# Antibody substitutions against a Rothia XRE family transcriptional regulator

Target sequence: MAEVEIIRGLSRAGVAKRYGITAGTISHREKHGHPLPEPDIIIGDGKARSSVGWSPAKYPELDLWNQGVQKSGPKPKK

Starting Fv, numbered sequentially along each chain: VH: QVQLQESGPGLVKPSETLSVTCTVSGGSVSDSNYLWGWIRQPPGKGLEWIGSILSNGYAFYNPSLKSRVTISVDTSKNQFSLKLSSVTAADTAVYYCARARLLFDYDVDVAIPLGFGHWGQGTLVTVSS VL: DIQMTQSPSTLSASVGDSVTITCRASQSISSLLAWYQQKPGKAPKLLIYKASTLQSGVPSRFSGSGSGTEFTLTISSLQPDDFATYYCQQAFVFPSTFGQGTKLEIK

Predicted structure:
Amino acid sequence: MAEVEIIRGLSRAGVAKRYGITAGTISHREKHGHPLPEPDIIIGDGKARSSVGWSPAKYPELDLWNQGVQKSGPKPKK
Amino acid sequence: QVQLQESGPGLVKPSETLSVTCTVSGGSVSDSNYLWGWIRQPPGKGLEWIGSILSNGYAFYNPSLKSRVTISVDTSKNQFSLKLSSVTAADTAVYYCARARLLFDYDVDVAIPLGFGHWGQGTLVTVSS
Amino acid sequence: DIQMTQSPSTLSASVGDSVTITCRASQSISSLLAWYQQKPGKAPKLLIYKASTLQSGVPSRFSGSGSGTEFTLTISSLQPDDFATYYCQQAFVFPSTFGQGTKLEIK
């Protein structure tokens, strides 16, 4: 297929899976001032289940988002 | 055939809110196969995407306008609307509403907008003292 | 965000000529590019989507090609109706972005 590589983005659940966290953890972070980066694609079949998603171009921002929130947790041992 | 028609105030004073409504006929704003967009064009200038909204109410916005723009859907009236706050002369433009078909790929669950295939005729909004 | 740059800005040609307009993306957009035609006082009209697929009702003298970062719109055997401004648009990711336009003028 000459179709689009962009189609392999992440849903919110996909973001959770990428970082080994839960959807609840994402919601908790949003509540405490650490929202996900802005989504840039559409995920789903276009029915009432359409949602936003993150393309591979957003993965560096997602990585920083996840690292930044981890820095605000318990201090790591040296 | 689907038709889109913009309606708006024509003239807005600086610092006020610009509001334009798109009325859809021959189709439904609730149809999840489509993306509904707002595009503007200052006189003699190019096209600028303002934002687009899904039938479920989620909207994507141009970052340069994001702090001032809201797009919404009214399914009972079969309309979608644009509000742009704190306007200046730079916001003088023809405002277009448009519809893009979404292509779904079941292998990867991503929906791809194919381009705006249907447009309203546009409405000029002038921001002037 | 993805910048779209069109060239040339203005193009002069005669009826019967073939012309090519180029659109360049600042990063890969795969094949997710649309082309529009706009005449003064009118809304844009979609010509091509997915880089090379003609919209229904568009004459076959319009063709598109390219993928990645470089795209072309070719109009063969120009007709009087083809003198207009042409825009490309990336539909790959949000925010969506348009090229600055190419005005095709009669020589």

All structures here are predicted, and every binding outcome is computed from them rather than measured.

## Trial 1: VL F92N

Q: Is predicted binding diminished in the VL F92N variant?

A: No, it is about the same, and the starting design stays the reference. In CDR-L3, F92 lies against target I6, while the smaller, polar asparagine meets I7. VH V108 picks up target R8 as VH V110 loses I7, so the changes may balance out.

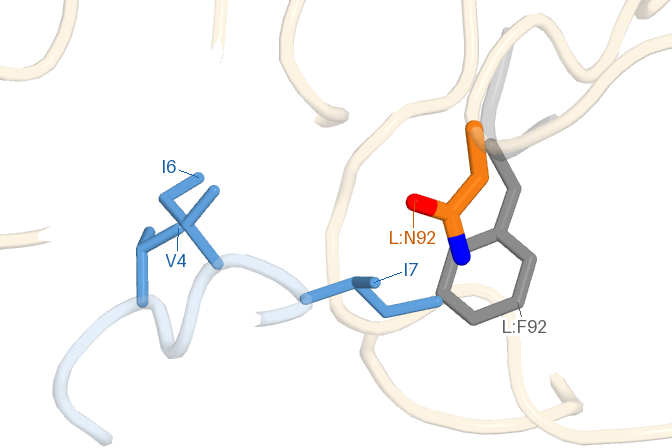
VL F92N near target V4, I6 and I7, with the old side chain gray, the new one orange and target residues blue. Here and below, any dashes link polar atoms that lie close in one sampled model; the description keeps to bonds found in a majority of the models.

## Trial 2: VH S32I + D109P

Q: Would VH S32I + D109P be a predicted gain or loss?

A: A gain, and this pair becomes the reference. In CDR-H1, S32 hydrogen bonds to the backbone of target G46 and K47; isoleucine instead packs against G46 and R49. In CDR-H3, proline keeps the backbone hydrogen bond to target G44, while removing a negative charge near target D45 and perhaps stiffening the loop. VH V110 also gains target I41, VL L32 gains I7, and VL S30 hydrogen bonds to E5. Either substitution could be responsible.

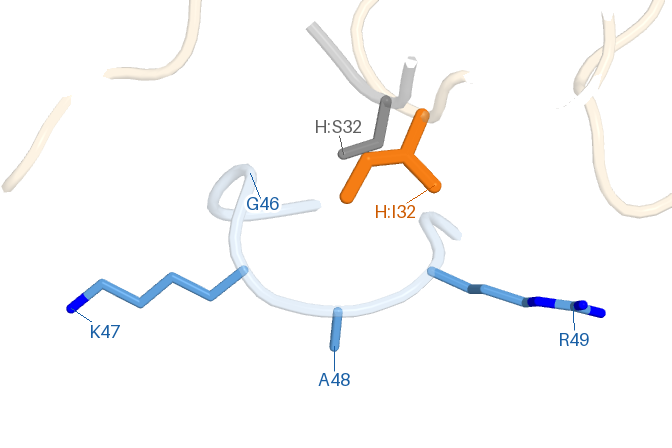
VH S32I beside target G46, K47, A48 and R49.

## Trial 3: VH L54V + L102F

Q: Does VH L54V + L102F bring stronger predicted binding than the reference?

A: No, it weakens. Valine in CDR-H2 still meets target I42, and phenylalanine in CDR-H3 presses on that same residue, which L102 only grazes. VH I32 adds target K47, and VH N56 bonds to R49 through backbone. These added contacts do not explain the loss.

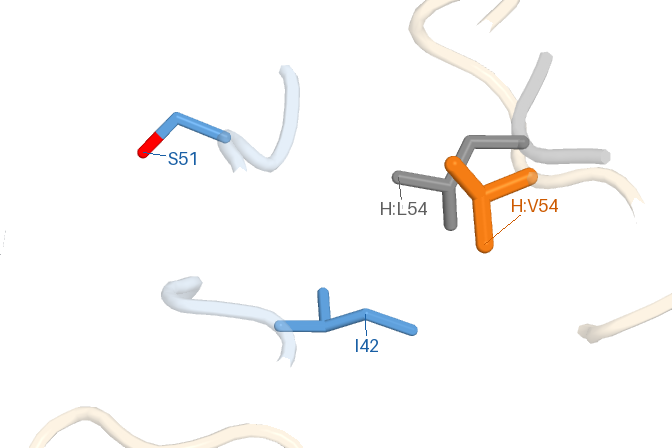
VH L54V with target I42 and S51.

## Trial 4: VH N56G + L102K

Q: What is the predicted verdict on VH N56G + L102K: tighter, looser or the same?

A: Far looser, with no reliable placement on the target. Glycine removes the CDR-H2 side chain that hydrogen bonds to the backbone of target S50, and lysine puts a charge near hydrophobic target I42. Either could be costly.

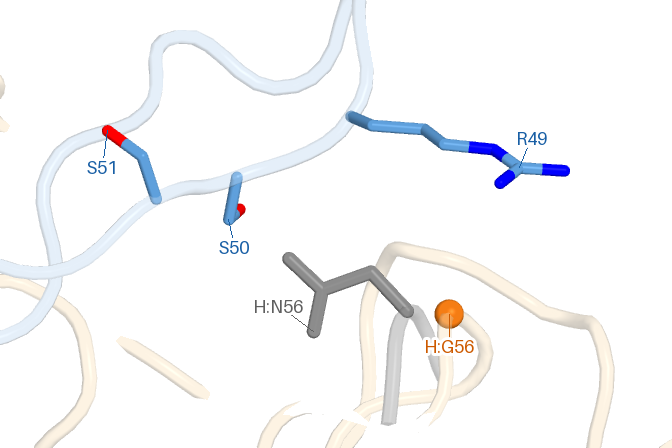
VH N56G laid onto the reference pose, with target R49, S50 and S51.

## Trial 5: VH P109T + V110Y

Q: Is binding expected to diminish with VH P109T + V110Y?

A: Yes, greatly. T109 loses the backbone hydrogen bond to target G44 and only brushes its surroundings. Y110 keeps valine's contacts with target I7 and I41 and adds I43, but VH I112 loses I7. The larger ring may push CDR-H3 out of position, though threonine could also contribute.

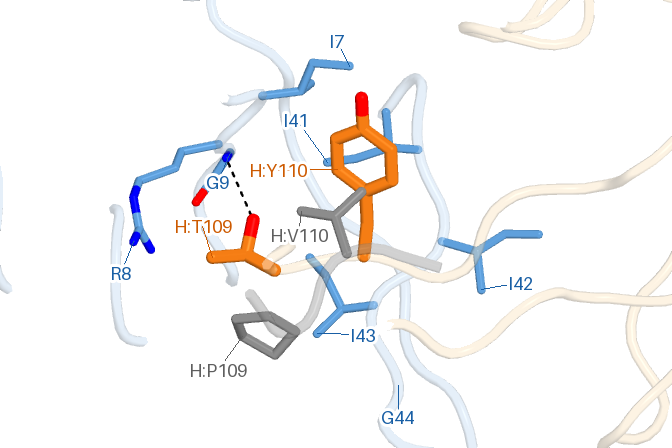
VH P109T + V110Y with target I7, R8, G9 and I41 through G44.

## Trial 6: VH P109I + VL L32V

Q: Is VH P109I + VL L32V a gain or a loss in the model?

A: A loss. I109 keeps the bond to target G44 and adds packing on I43, while VH I32 gains K47. In CDR-L1, however, the shorter valine hardly reaches target I7, which leucine covers. The lost reach or the loss of proline's rigidity may outweigh the additions.

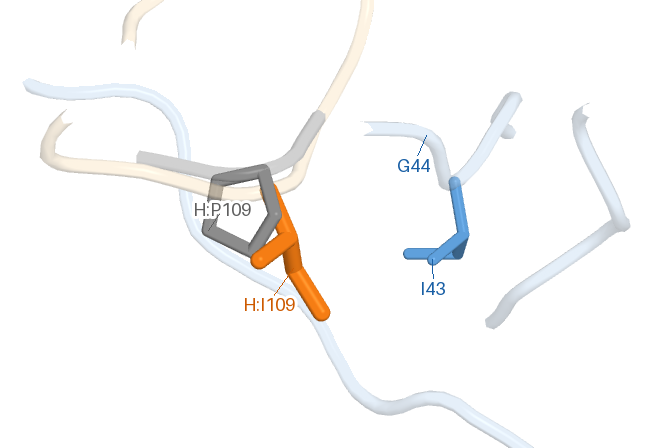
VH P109I beside target I43 and G44.

## Trial 7: VH P109S + VL F94S

Q: Does VH P109S + VL F94S strengthen predicted binding?

A: No, it weakens sharply. Both serines keep their backbone hydrogen bonds, VH 109 to target G44 and VL 94 to D40. But the CDR-L3 ring that covers target I42 is gone. VH V110 also loses target I7 and I41, and VH Y58 loses P39, although VL F92 gains I41. Backbone bonds alone seem insufficient without the surrounding hydrophobic packing.

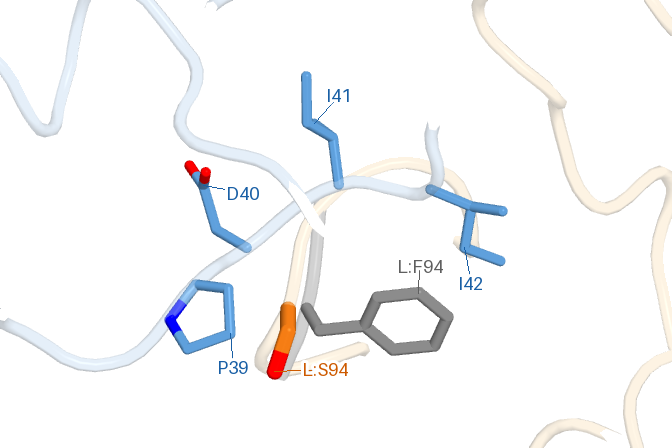
VL F94S with target P39, D40, I41 and I42.

## Trial 8: VH P109L + VL L32F

Q: Is VH P109L + VL L32F modelled as tighter, looser or the same?

A: Looser. L109 retains the bond to target G44, and both it and VH Y106 gain contact with D45. VL F32 leaves target I7 and merely skims E5, VH V110 loses I41, and the VL S30 hydrogen bond shifts to E5's backbone. Trading hydrophobic partners for an acidic one may be a poor exchange.

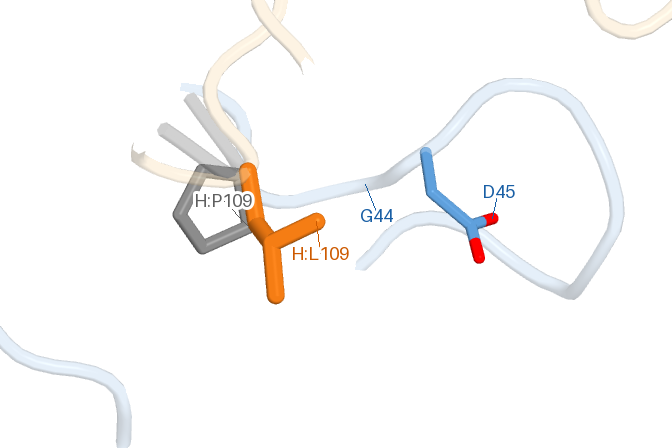
VH P109L next to target G44 and D45.

## Trial 9: VH A111L

Q: Is predicted binding diminished in the VH A111L variant?

A: Yes. Leucine keeps alanine's backbone hydrogen bond and packing with target I42, and extends to G44. Around it, contacts rearrange: VH I32 loses target G46, VH I112 gives up I7 as VH V108 gains it, and VL S28 replaces S30 in bonding to E5. This CDR-H3 position appears to have little room for bulk.

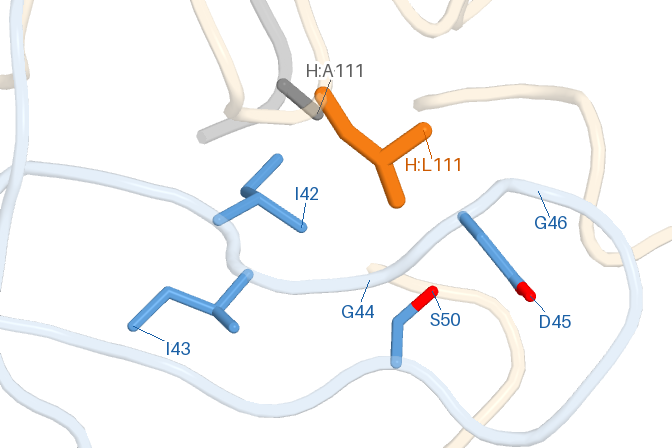
VH A111L with target I42 through G46 and S50.

## Trial 10: VH F60N + I112T

Q: Would VH F60N + I112T be a computed gain or loss?

A: A large loss, and the model finds no dependable pose. In the reference, F60 in CDR-H2 spans target P39, D40, I42 and V52, while I112 in CDR-H3 rests on I7. Smaller, polar residues probably serve these largely hydrophobic patches poorly, but their separate costs are unknown.

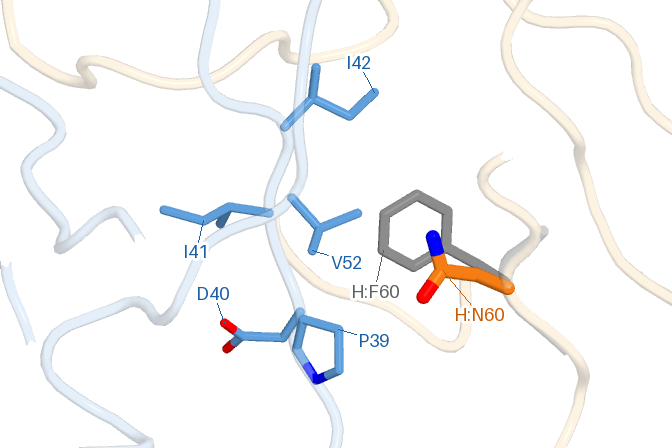
VH F60N laid onto the reference pose, with target P39 through I42 and V52.

## Trial 11: VH P109V + A111P

Q: Does VH P109V + A111P bring stronger predicted binding?

A: No, it is far weaker, and the binder's placement is uncertain. In the reference, these positions form backbone hydrogen bonds with target G44 and I42. Proline lacks an amide hydrogen and restricts the backbone, so at 111 it may disrupt the pairing. Valine's share is unresolved.

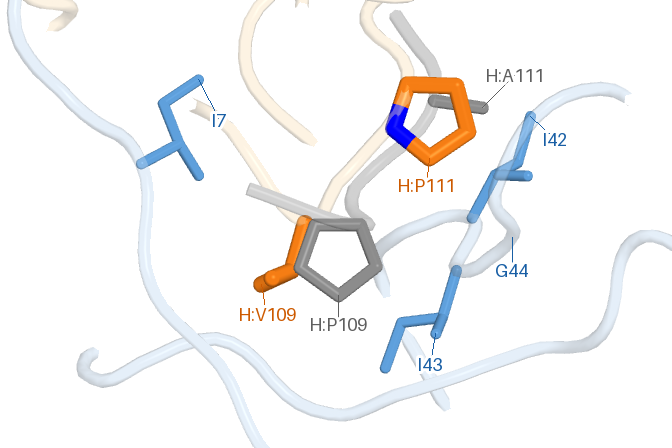
VH P109V + A111P with target I7, I42, I43 and G44.

## Trial 12: VH V108T + VL F92W

Q: What is the predicted verdict on VH V108T + VL F92W: tighter, looser or the same?

A: Tighter, making this the new reference. In CDR-H3, residue 108 moves from target I6 to I7. VL F92 touches only I7 in the outgoing reference, whereas tryptophan spans target I7, I41 and S55. VL V93 gains I41 and VH I32 gains K47 and A48, though VH F60 loses P39. The broader ring plausibly bridges the two isoleucines, but neither substitution is tested alone.

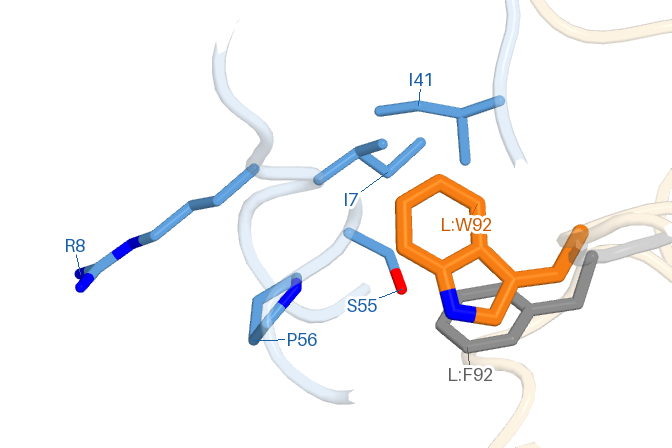
VL F92W with target I7, R8, I41, S55 and P56.

## Trial 13: VL L32W

Q: Is binding expected to diminish with VL L32W?

A: Yes. Leucine lies against target I7, while tryptophan finds no lasting contact with the target. Valine and phenylalanine also lose their hold on I7 in the earlier pairs, suggesting that leucine's size and shape suit this spot.

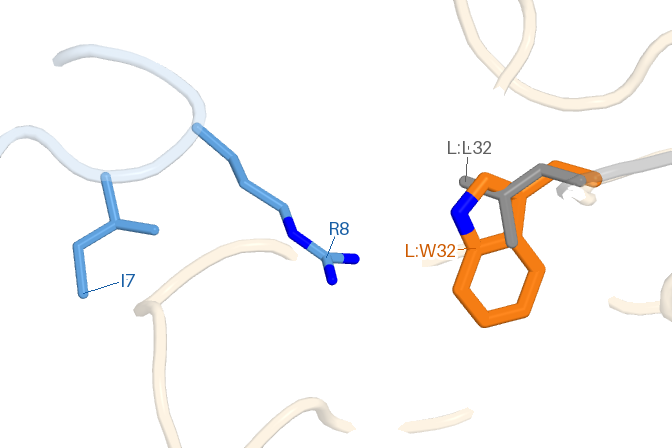
VL L32W near target I7 and R8.

## Trial 14: VL V93I

Q: Would VL V93I be a predicted gain or loss?

A: Neither, so the reference stands. Both branched side chains meet target D40 and I41, and the extra carbon finds no new partner.

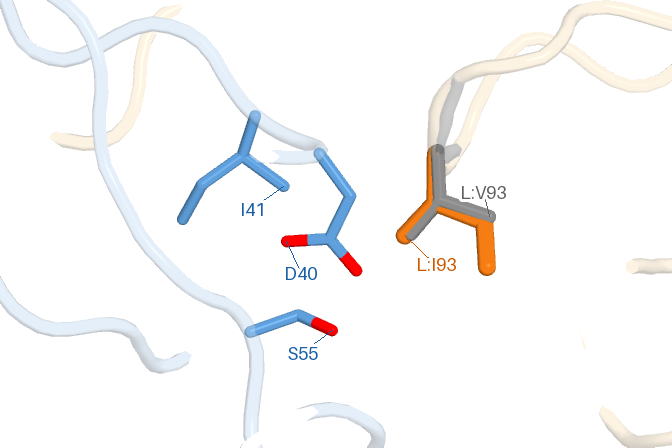
VL V93I with target D40, I41 and S55.

## Trial 15: VH L54I

Q: Does VH L54I bring stronger predicted binding than the reference?

A: Yes, and it becomes the reference. Isoleucine keeps leucine's contact with target I42 and adds S50 and S51. Next door, VH S55 packs on target R49 and hydrogen bonds to the S50 backbone, and VH N56 settles against S50, although VH L35 loses I42. Branching near the backbone, with more reach than valine, may seat CDR-H2 more closely.

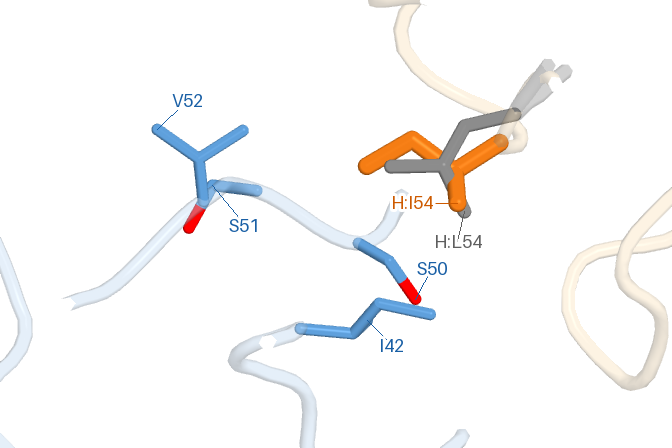
VH L54I with target I42, S50, S51 and V52.

## Trial 16: VL S31R

Q: Is VL S31R modelled as tighter, looser or the same?

A: About the same, and it is not kept. Neither serine nor arginine at this CDR-L1 position engages the target consistently, so the added charge gains no steady partner.

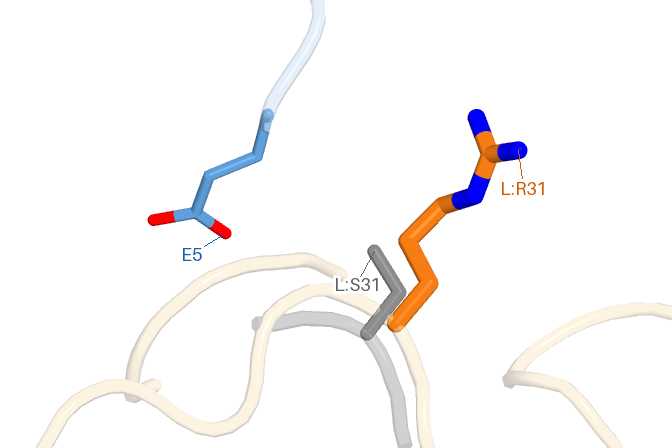
VL S31R and target E5.

## Trial 17: VL S30N

Q: Is predicted binding diminished in the VL S30N variant?

A: No, it is essentially unchanged, and the reference stays. Serine now only grazes target E5 and I7, while asparagine packs against both. VH T108 gains packing on target I7 and VH V110 on G9, but these additions bring no clear benefit.

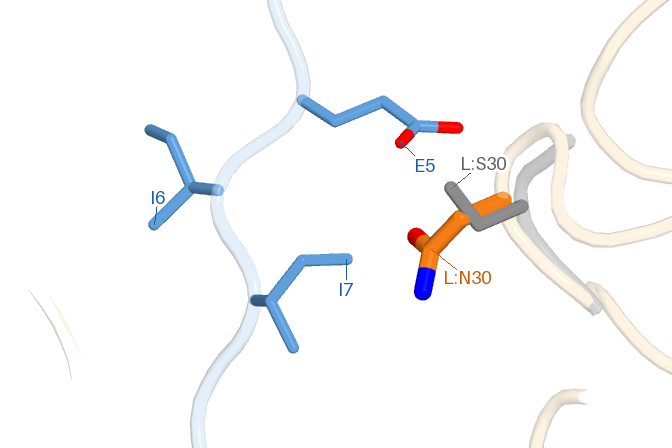
VL S30N with target E5, I6 and I7.

## The resulting design

The best design, from trial 15, carries VH S32I + L54I + V108T + D109P and VL F92W. It is predicted to bind far better than the start, with a confidently modelled interface.

Final sequence: VH: QVQLQESGPGLVKPSETLSVTCTVSGGSVSDINYLWGWIRQPPGKGLEWIGSIISNGYAFYNPSLKSRVTISVDTSKNQFSLKLSSVTAADTAVYYCARARLLFDYDTPVAIPLGFGHWGQGTLVTVSS VL: DIQMTQSPSTLSASVGDSVTITCRASQSISSLLAWYQQKPGKAPKLLIYKASTLQSGVPSRFSGSGSGTEFTLTISSLQPDDFATYYCQQAWVFPSTFGQGTKLEIK

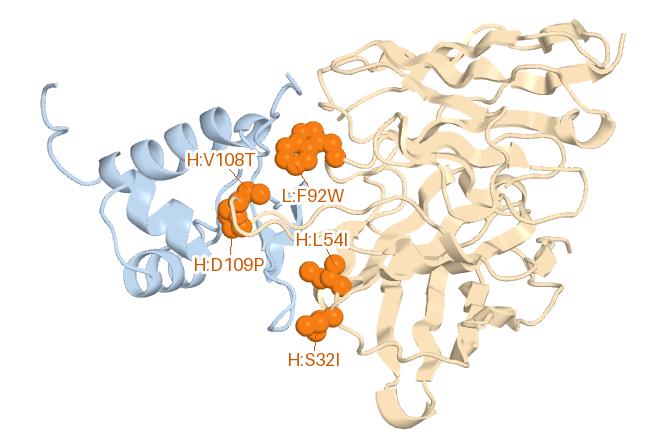
The final complex, with the target pale blue, the binder pale orange and side chains that differ from the start as orange spheres.

## What this target wants from a binder

The predictions favor backbone pairing along target D40 to G44, enclosed by hydrophobic side chains. VL F94 bonds to D40, VH A111 to I42 and VH P109 to G44. The preferred design has a small residue at VH 111, proline at VH 109, and aromatic rings at VH 60 and VL 94 over target I42. Every replacement of P109 fares worse, though always alongside another substitution.

Around target I7 and I41, the models favor a broad ring at VL 92, leucine at VL 32 and branched aliphatic residues at VH 110, VH 112 and VL 93. VH T108 adds a hydrogen bond to the I7 backbone.

Along target G46 to S51, they favor isoleucine at VH 32 and 54, with polar VH S55 and N56 bonding to the S50 backbone. VH Y58 on target P39 and V52, VH F104 on G44 to G46, and the salt bridge from VH K66 to E38 persist but are untested.

The predictions argue against bulk at VH 111 or VL 32. With less certainty, since the evidence comes from pairs, they also disfavor proline at VH 111, tyrosine at VH 110, a charge at VH 102, and small polar replacements for the hydrophobic residues covering target I42. Extra contacts alone do not ensure a predicted gain.